Designing a minibinder for a prohead serine protease domain

How does a small protein hold a surface where oily side chains, charged groups and an exposed strand edge lie close together? Covering nonpolar atoms is usually favorable, but a polar group stripped of water needs a new partner. That is the problem posed by this site on a prohead serine protease domain-containing protein from Nocardiaceae.

The target sequence is: MKQKNYVERSVSFRSTNTDENDGRTLEGYGAVFNQLTEITGWEGRFKEQIAPGAFKKTLAERIPIVQWDHGRDSRVGSVPIASIEELKEDSQGLFIRARLHDNAVVEPVRQAIESGAVSGMSFKFVVLADIWRDAKGKVVGPDRLESLIDTGTLTRTIKEVKLAELGPVAFPAYAGTSVGVRDLSSTPYKLLAAERQLKLLGI

Our 73-residue binder starts as: MKVRPENTQRGPFLVVELSRDKAEELLRKLEELRPGDDILRDLIDALRMFLENSKADYFIFRLSENGVRVEER

Predicted structure:
């Protein structure tokens, strides 16, 4: 039995603005290789990094779409906001250059990026391969992982992903979501609504 | 397909368990429905990615407001 997550990760996006005349080119790194980041929340408590090569196969198979805020802002929706001009690994990480579409739906996002109000990039993916190590560097297998994943002592190195989507976000996942632990005595309305819809499908 | 809530120390989940054949049927119906909410959109994305990339015959999807945990069998 294997456990995998479909998740998002945010990074500091050092060049999210354009300096050309029309202000529509996003350029920079969507992920940085071999950089440890603390993960705390619904997945556990551990350190995580991404190895070079993690994106090679996924980039050869399919170009991801570019969305604002992962498609969660109802004013923009899931419509791709940009065309990717370049998306590749280099020695530093996952480099992206993309051009924002020129239309009324995308314009508020462009203005937020231009002003510096939006400077984070995020991507959604599945981890297809990883290695977990304890504080002494010893590999941790599935049997030990469940008992240790909440301790903060493990380091995860992601070796391969399947990339679905990336784009600018209002609130990068690192900064905002680790504080969102809620009262565990109730089920959120969105989960109850999803449950009702799934049961109506009669599958 | 079995659908049930689950509350854990890491937060609440909606658990969806089903065979591969049912997962394919679920994906088709959800793509036709075109749901607007984030929970079902995340499920669509997870179904696509796991059906394309996994050889498993059975899946357990745990849906949360923050992502999807998937177990393969």
């Amino acid at each position: 039995m294997k456990q995998k997550n479909y998740v998002e990760r945010s990074v500091s996006f050092r060049s999210t603005n354009t300096d050309e005349n029309d202000g529509r080119t996003l350029e920079g790194y969507g992920a940085v290789f071999n950089q440890l980041t603390e993960i705390t929340g619904w997945e556990g408590r551990f350190k995580e990094q991404i190895a070079p090569g993690a994106f090679k196969k996924t980039l050869a198979e399919r170009i991801p779409i570019v969305q604002w805020d992962h498609g969660r802002d109802s004013r923009v929706g899931s419509v791709p906001i940009a065309s990717i001009e370049e998306l590749k690994e280099d020695s530093q990480g996952l480099f992206i250059r993309a051009r924002l579409h020129d239309n009324a739906v995308v314009e508020p996002v462009r203005q937020a990026i231009e002003s510096g109000a939006v400077s984070g990039m995020s991507f959604k993916f599945v981890v297809l391969a990883d290695i977990w190590r304890d504080a002494k560097g010893k590999v941790v297998g599935p049997d030990r992982l469940e008992s240790l994943i909440d301790t903060g002592t493990l380091t995860r190195t992601i070796k391969e992903v399947k990339l679905a989507e990336l784009g600018p976000v209002a609130f990068p996942a690192y900064a905002g979501t680790s504080v969102g632990v809620r009262d565990l005595s109730s089920t959120p309305y969105k989960l109850l609504a999803a449950e009702r819809q799934l049961k109506l499908l009669g599958i | 397909m079995k659908v049930r809530p689950e509350n854990t120390q890491r937060g609440p989940f909606l658990v969806v368990e089903l065979s591969r054949d049912k997962a394919e049927e679920l994906l088709r119906k959800l793509e036709e429905l075109r749901p607007g909410d984030d929970i079902l959109r995340d499920l669509i994305d997870a179904l696509r990615m796991f059906l394309e990339n996994s050889k498993a015959d059975y899946f357990i999807f745990r849906l949360s407001e923050n992502g999807v945990r998937v177990e393969e069998r």

Every structure and every effect on binding here is computed, and none is measured. Each mutant is compared with the parent sequence, meaning the best design so far.

1. Binder I39, in the second helix, rests against target K190, L191 and A194. Hypothetically, would I to V at position 39 make binding worse or better? Neither, by prediction, so the parent sequence stays. Valine reaches the same three residues, suggesting that the extra carbon is dispensable.

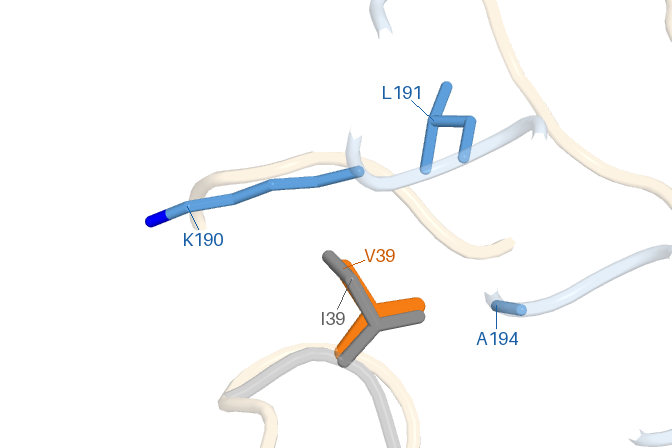
I to V at position 39, with the old side chain gray, the new one orange, and target K190, L191 and A194 blue. Here and below, any dashes link polar atoms that lie close in one sampled model; a bond that most other predictions lack is treated as absent in the text.

2. Binder R69, on the fourth strand, hydrogen-bonds to target Q3. Is the interaction likely to be reinforced by R to M at position 69? Yes, it is predicted to strengthen, and we keep the swap. Methionine lies against target Q3, N5 and W42, while binder R10 gains hydrogen bonds to the backbone of target W42 and E43. A flexible nonpolar chain probably suits the tryptophan ring.

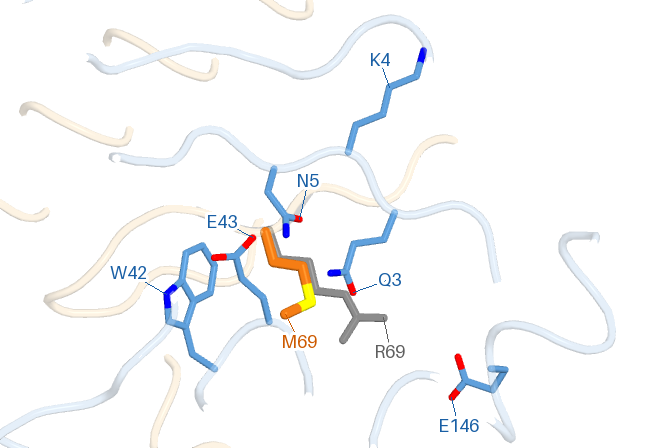
R to M at position 69, near target Q3, N5 and W42.

3. Binder D42 forms a salt bridge with target K124, binder F50 touches target K4 and V126, and binder M69 has the contacts just described. Is binding preserved with D to N at position 42, F to A at position 50 and M to F at position 69? No, predicted binding falls sharply, and we discard the mutant. It cannot be placed reliably on the target, so contacts cannot tell us which swap is responsible.

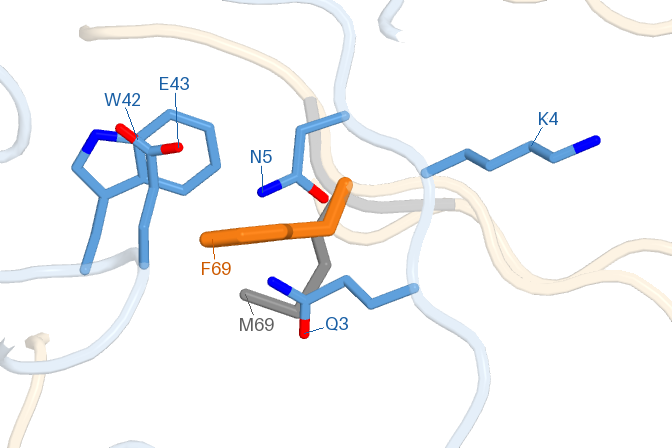
M to F at position 69, laid onto the earlier design's pose beside target Q3, N5 and W42.

4. Binder D38, in the second helix, touches target R72 and pairs with the charge of target K190. Would D to P at position 38 weaken or strengthen binding? Neither is predicted, and aspartate stays. Proline only grazes target R72, so the lost salt bridge seems to matter little.

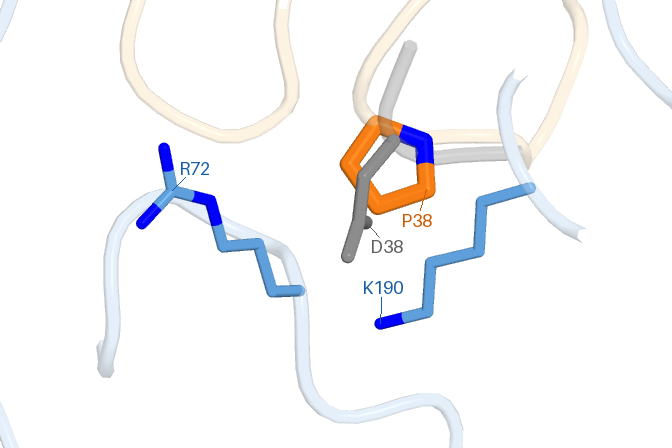
D to P at position 38, near target R72 and K190.

5. Binder D45 hydrogen-bonds to target Y6, binder N53 brushes target K162, and binder N66 leans on target W42. Are D to M at position 45, N to D at position 53 and N to E at position 66 likely to reinforce the interaction? Yes, modelled binding improves, and all three enter the parent sequence. The methionine covers target Y6 and A164, the aspartate forms a salt bridge with target K162, and the glutamate remains against target W42. Nonpolar contact and charge pairing may both help, but this mutant cannot separate them.

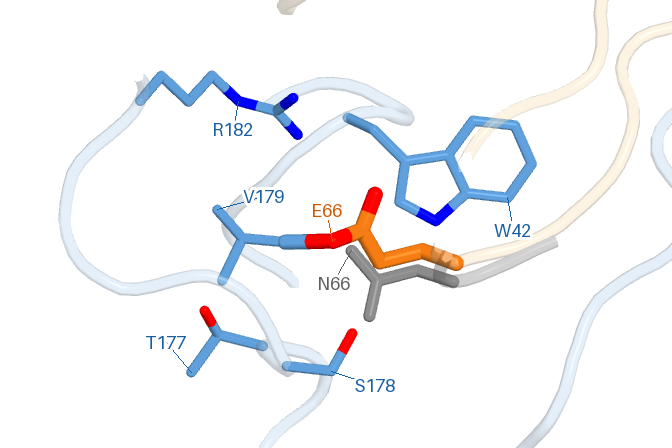
N to E at position 66, near target W42 and R182.

6. Binder L14 meets target L191, A194 and E195, binder K29 holds target L201 and I203, and binder E52 pairs with target K162. Is binding preserved with L to E at position 14, K to R at position 29 and E to D at position 52? Yes, predicted binding is essentially intact, though none is kept. The two conservative swaps retain their contacts, which may explain the tolerance, while the new glutamate leaves target A194 and sits near the like charge of target E195.

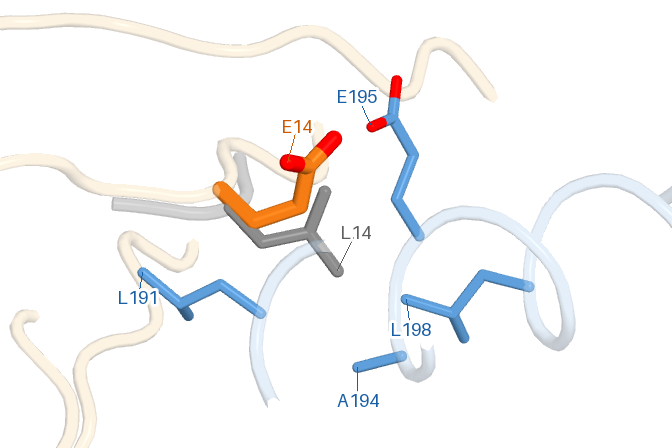
L to E at position 14, near target L191, A194 and E195.

7. Binder N7, on the first strand, skims target L184, S186 and T187. Would N to R at position 7 make a worse binder or a better one? The prediction is level, so asparagine stays. Arginine settles against target S186, apparently too peripheral a contact to matter.

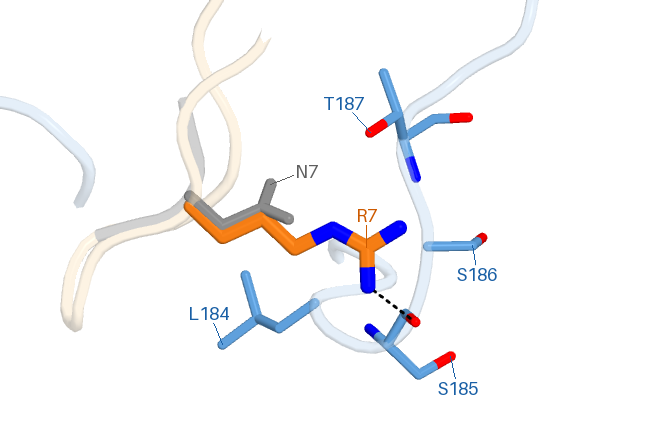
N to R at position 7, near target L184, S186 and T187.

8. Binder E25, in the first helix, touches target I203. Is E to M at position 25 likely to reinforce the interaction? No, it is expected to stay as it is, and the swap is dropped. Methionine meets the same isoleucine, and small gains and losses elsewhere may cancel.

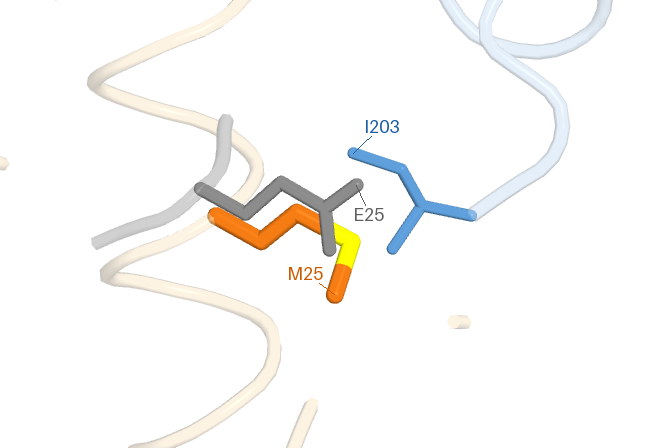
E to M at position 25, beside target I203.

9. Binder R41 hydrogen-bonds to the backbone of target H70 and touches target G71. Does binding survive R to I at position 41? Yes, essentially unchanged in the prediction, and the parent sequence stands. Isoleucine finds no lasting partner, which suggests that the arginine's contacts contribute little.

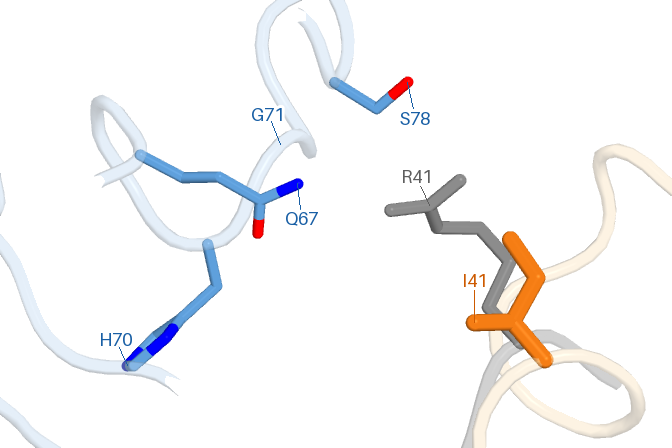
R to I at position 41, near target H70 and G71.

10. Binder R10 reaches from a loop to target W42 and E43, bonding to the latter's backbone and forming a salt bridge with target D150. Would R to Q at position 10 make binding worse or better? Worse, by prediction, so arginine stays. Glutamine merely brushes target W42 and R182, probably lacking the reach and charge to replace it.

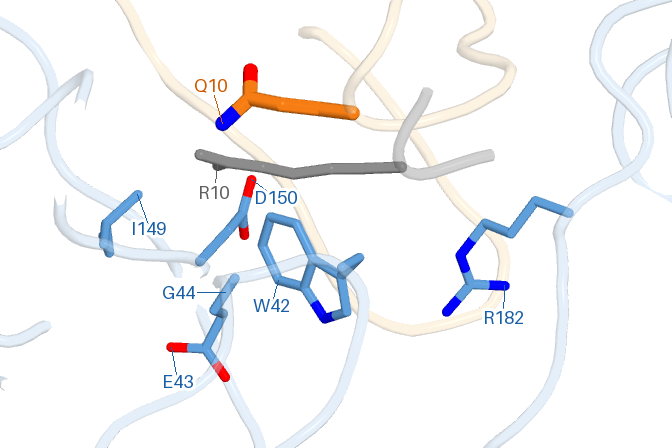
R to Q at position 10, near target W42, E43, D150 and R182.

11. Binder E71, on the fourth strand, scarcely meets target K2. Is the interaction likely to gain from E to K at position 71? No, computed binding is about the same, and glutamate stays. Lysine rests on target M1, and the tolerated reversal suggests that charge matters little here.

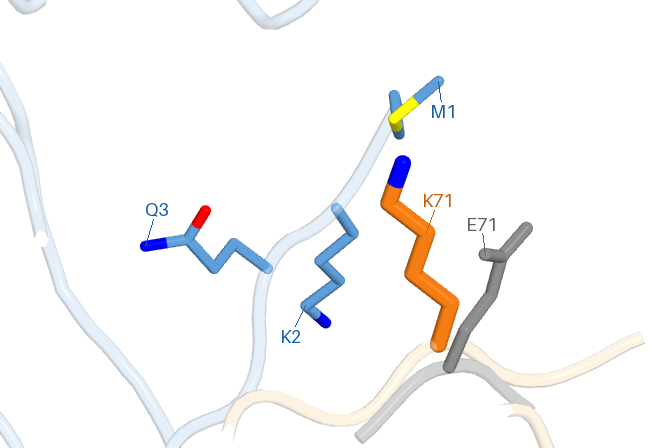
E to K at position 71, near target M1, K2 and Q3.

12. Binder K22 touches target I203, binder D42 meets target Y6 and pairs with target K124, and binder F50 covers target K4 and V126. Is binding preserved with K to G at position 22, D to L at position 42 and F to S at position 50? No, it is predicted to drop greatly, and none is kept. No reliable bound arrangement emerges. Glycine may loosen the first helix and leucine cannot make the salt bridge, but the cause is unresolved.

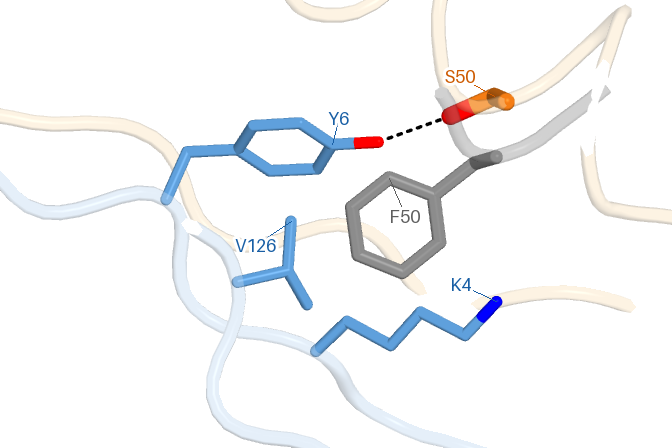
F to S at position 50, near target K4, Y6 and V126.

13. Binder L14 lies against target L191, A194 and E195, binder M45 covers target Y6 and A164, and binder S64 grazes target W42 and L191. Would L to Y at position 14, M to E at position 45 and S to E at position 64 hurt or help? Predicted binding is far worse, so the parent sequence stays. The tyrosine hydrogen-bonds to target E195 and binder E64 meets target W42, but binder E45 loses target A164 and binder V3 leaves the target's helix. Crowding by tyrosine or the new charge at position 45 could be responsible.

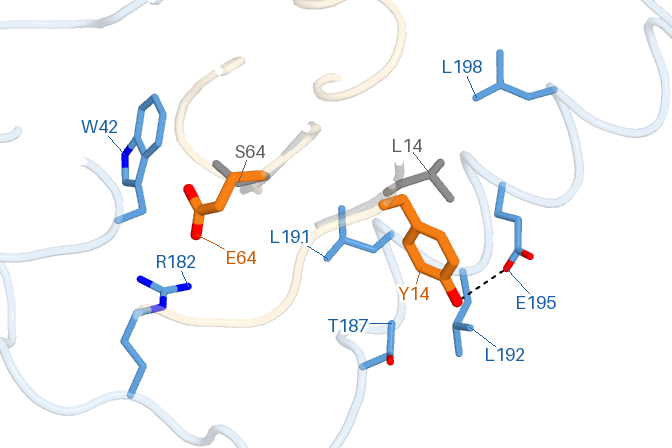
L to Y at position 14 and S to E at position 64, near target W42, L191 and E195.

14. Binder E66 sits in a loop against target W42. Is going back, with E to N at position 66, likely to reinforce the interaction? No, the prediction hardly moves, and glutamate stays. Asparagine makes the same contact, so the fifth mutant's gain probably comes from position 45, position 53 or both.

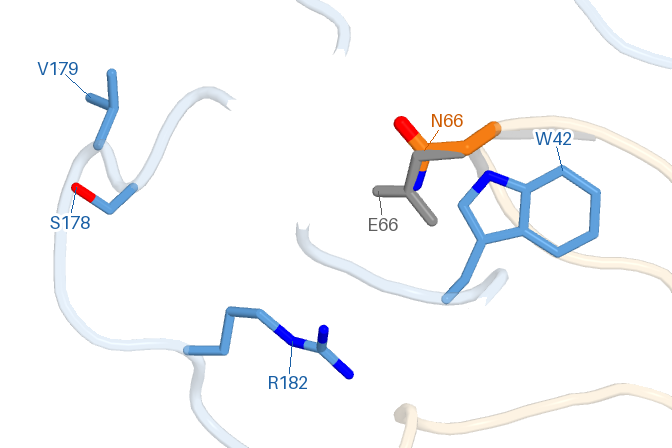
E to N at position 66, near target W42 and R182.

15. Binder F50, in the second helix, lies on target K4 and V126. Is binding preserved with F to E at position 50? It is preserved and improved in the prediction, and this becomes the parent sequence. Glutamate forms a salt bridge with target K4 and a hydrogen bond with target Y6, partners that phenylalanine cannot engage this way, which probably explains the gain. Binder M45 also gains contact with target K124 and E165, while binder R10 loses its packing against target W42 and E43.

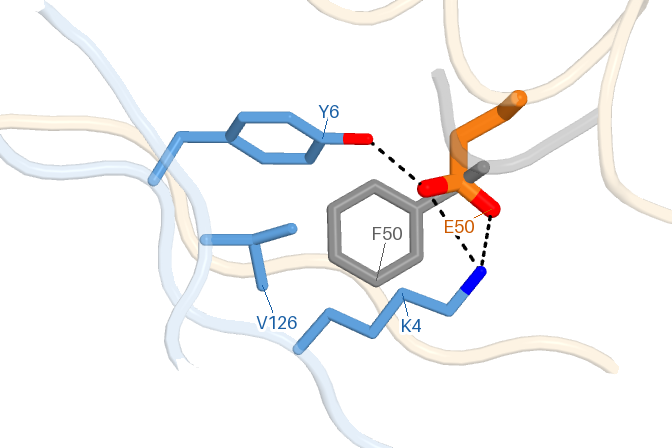
F to E at position 50, near target K4, Y6 and V126.

16. Binder P12 touches target R182 and P188, binder F13 meets target W42, and binder L26 meets target I203. Would P to A at position 12, F to W at position 13 and L to Y at position 26 make binding worse or better? Far worse, as modelled, and all are dropped. Alanine retains only target P188, tryptophan stays on target W42, and tyrosine bonds to the backbone of target G202. Binder M1 and K22 also release target I203, so a disturbed hold on the target's tail may contribute.

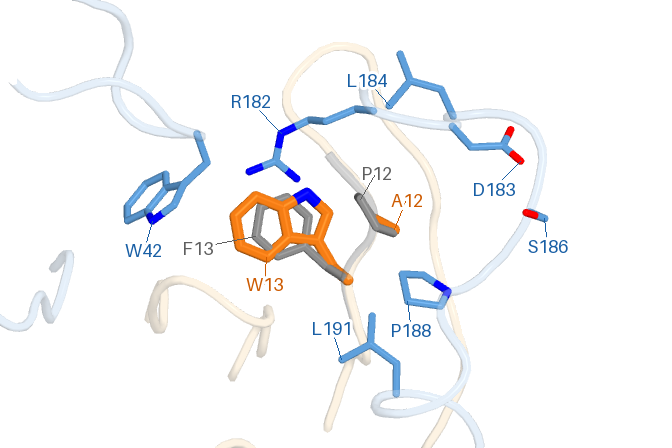
P to A at position 12 and F to W at position 13, near target W42, R182 and P188.

17. Binder D42 pairs with target K124, binder M45 spans target Y6, K124, A164 and E165, and binder E66 now engages target G41, W42 and R182. Are D to N at position 42, M to E at position 45 and E to N at position 66 likely to reinforce the interaction? No, they are predicted to undermine it severely, and none is kept. The salt bridge to target K124 becomes a hydrogen bond, and the other two positions almost lose contact. Any of these losses could matter.

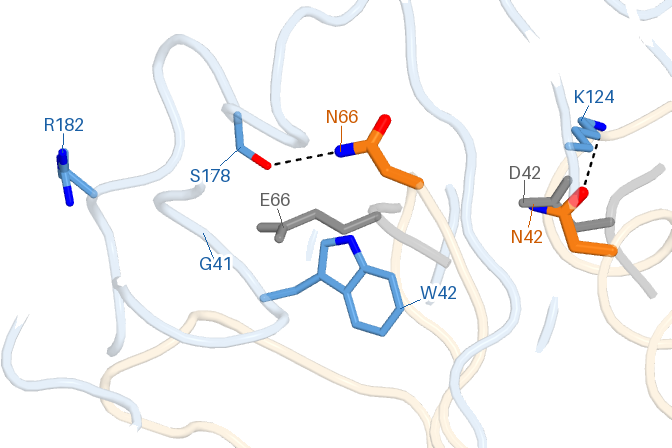
E to N at position 66 and D to N at position 42, near target W42, K124 and R182.

18. Binder E25 and K29 touch target I203, the lysine also bonds to the backbone of target L201, and binder M45 spans the patch around target Y6. Is binding preserved with E to Y at position 25, K to L at position 29 and M to E at position 45? No, predicted binding is greatly reduced, and the parent sequence stands. Tyrosine and leucine keep target I203, but the hold on target L201 is lost. The glutamate pairs with target K124 yet leaves target Y6, suggesting that a salt bridge may not replace methionine's packing, though no swap is isolated.

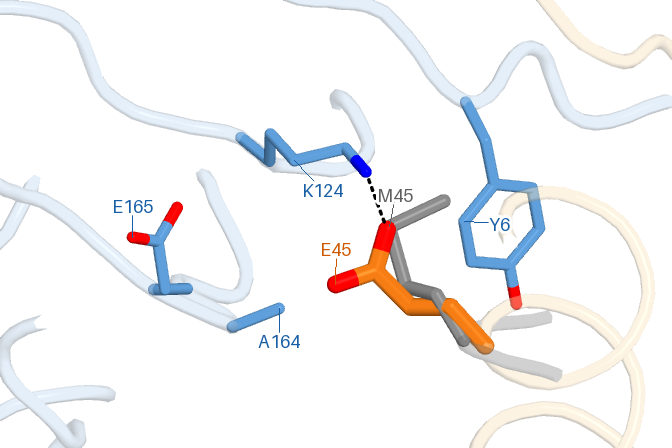
M to E at position 45, near target Y6, K124, A164 and E165.

The best design is the fifteenth mutant, predicted to bind far better than the start, with a confidently modelled interface. It carries D to M at position 45, F to E at position 50, N to D at position 53, N to E at position 66 and R to M at position 69.

Its sequence is: MKVRPENTQRGPFLVVELSRDKAEELLRKLEELRPGDDILRDLIMALRMELEDSKADYFIFRLSEEGVMVEER

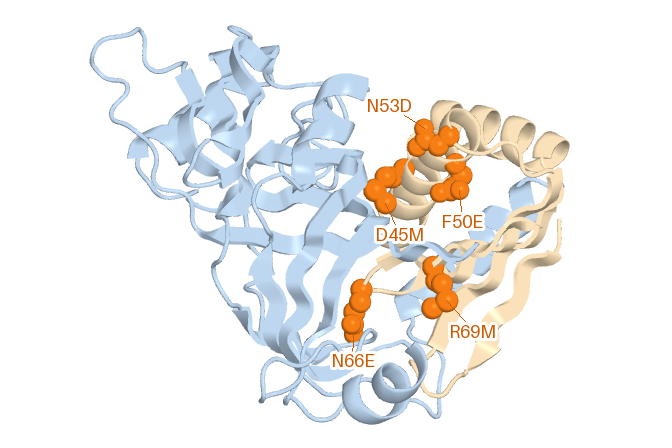
The final complex, with the target pale blue, the binder pale orange and the side chains that differ from the start as orange spheres.

So what does this target want? The predictions favor a binder whose residues 68, 70 and 72 pair backbone to backbone with the target's N-terminal strand, while nonpolar residues at binder positions 3, 14, 39, 40 and 43 cover its C-terminal helix. Single swaps support arginine at position 10 facing target D150, methionine at 69 beside target W42, and glutamate at 50 facing target K4 and Y6. Combined swaps suggest, less firmly, methionine at 45 over target Y6 and A164, and aspartates at 42 and 53 opposite target K124 and K162.

Binder positions 7, 25, 38, 39, 41, 66 and 71 tolerate the single swaps tried. The predictions disfavor glutamine at 10, and every mutant that removes aspartate at 42, puts glutamate at 45, or enlarges residues 13 and 26, though those last three warnings rest on swaps made alongside others.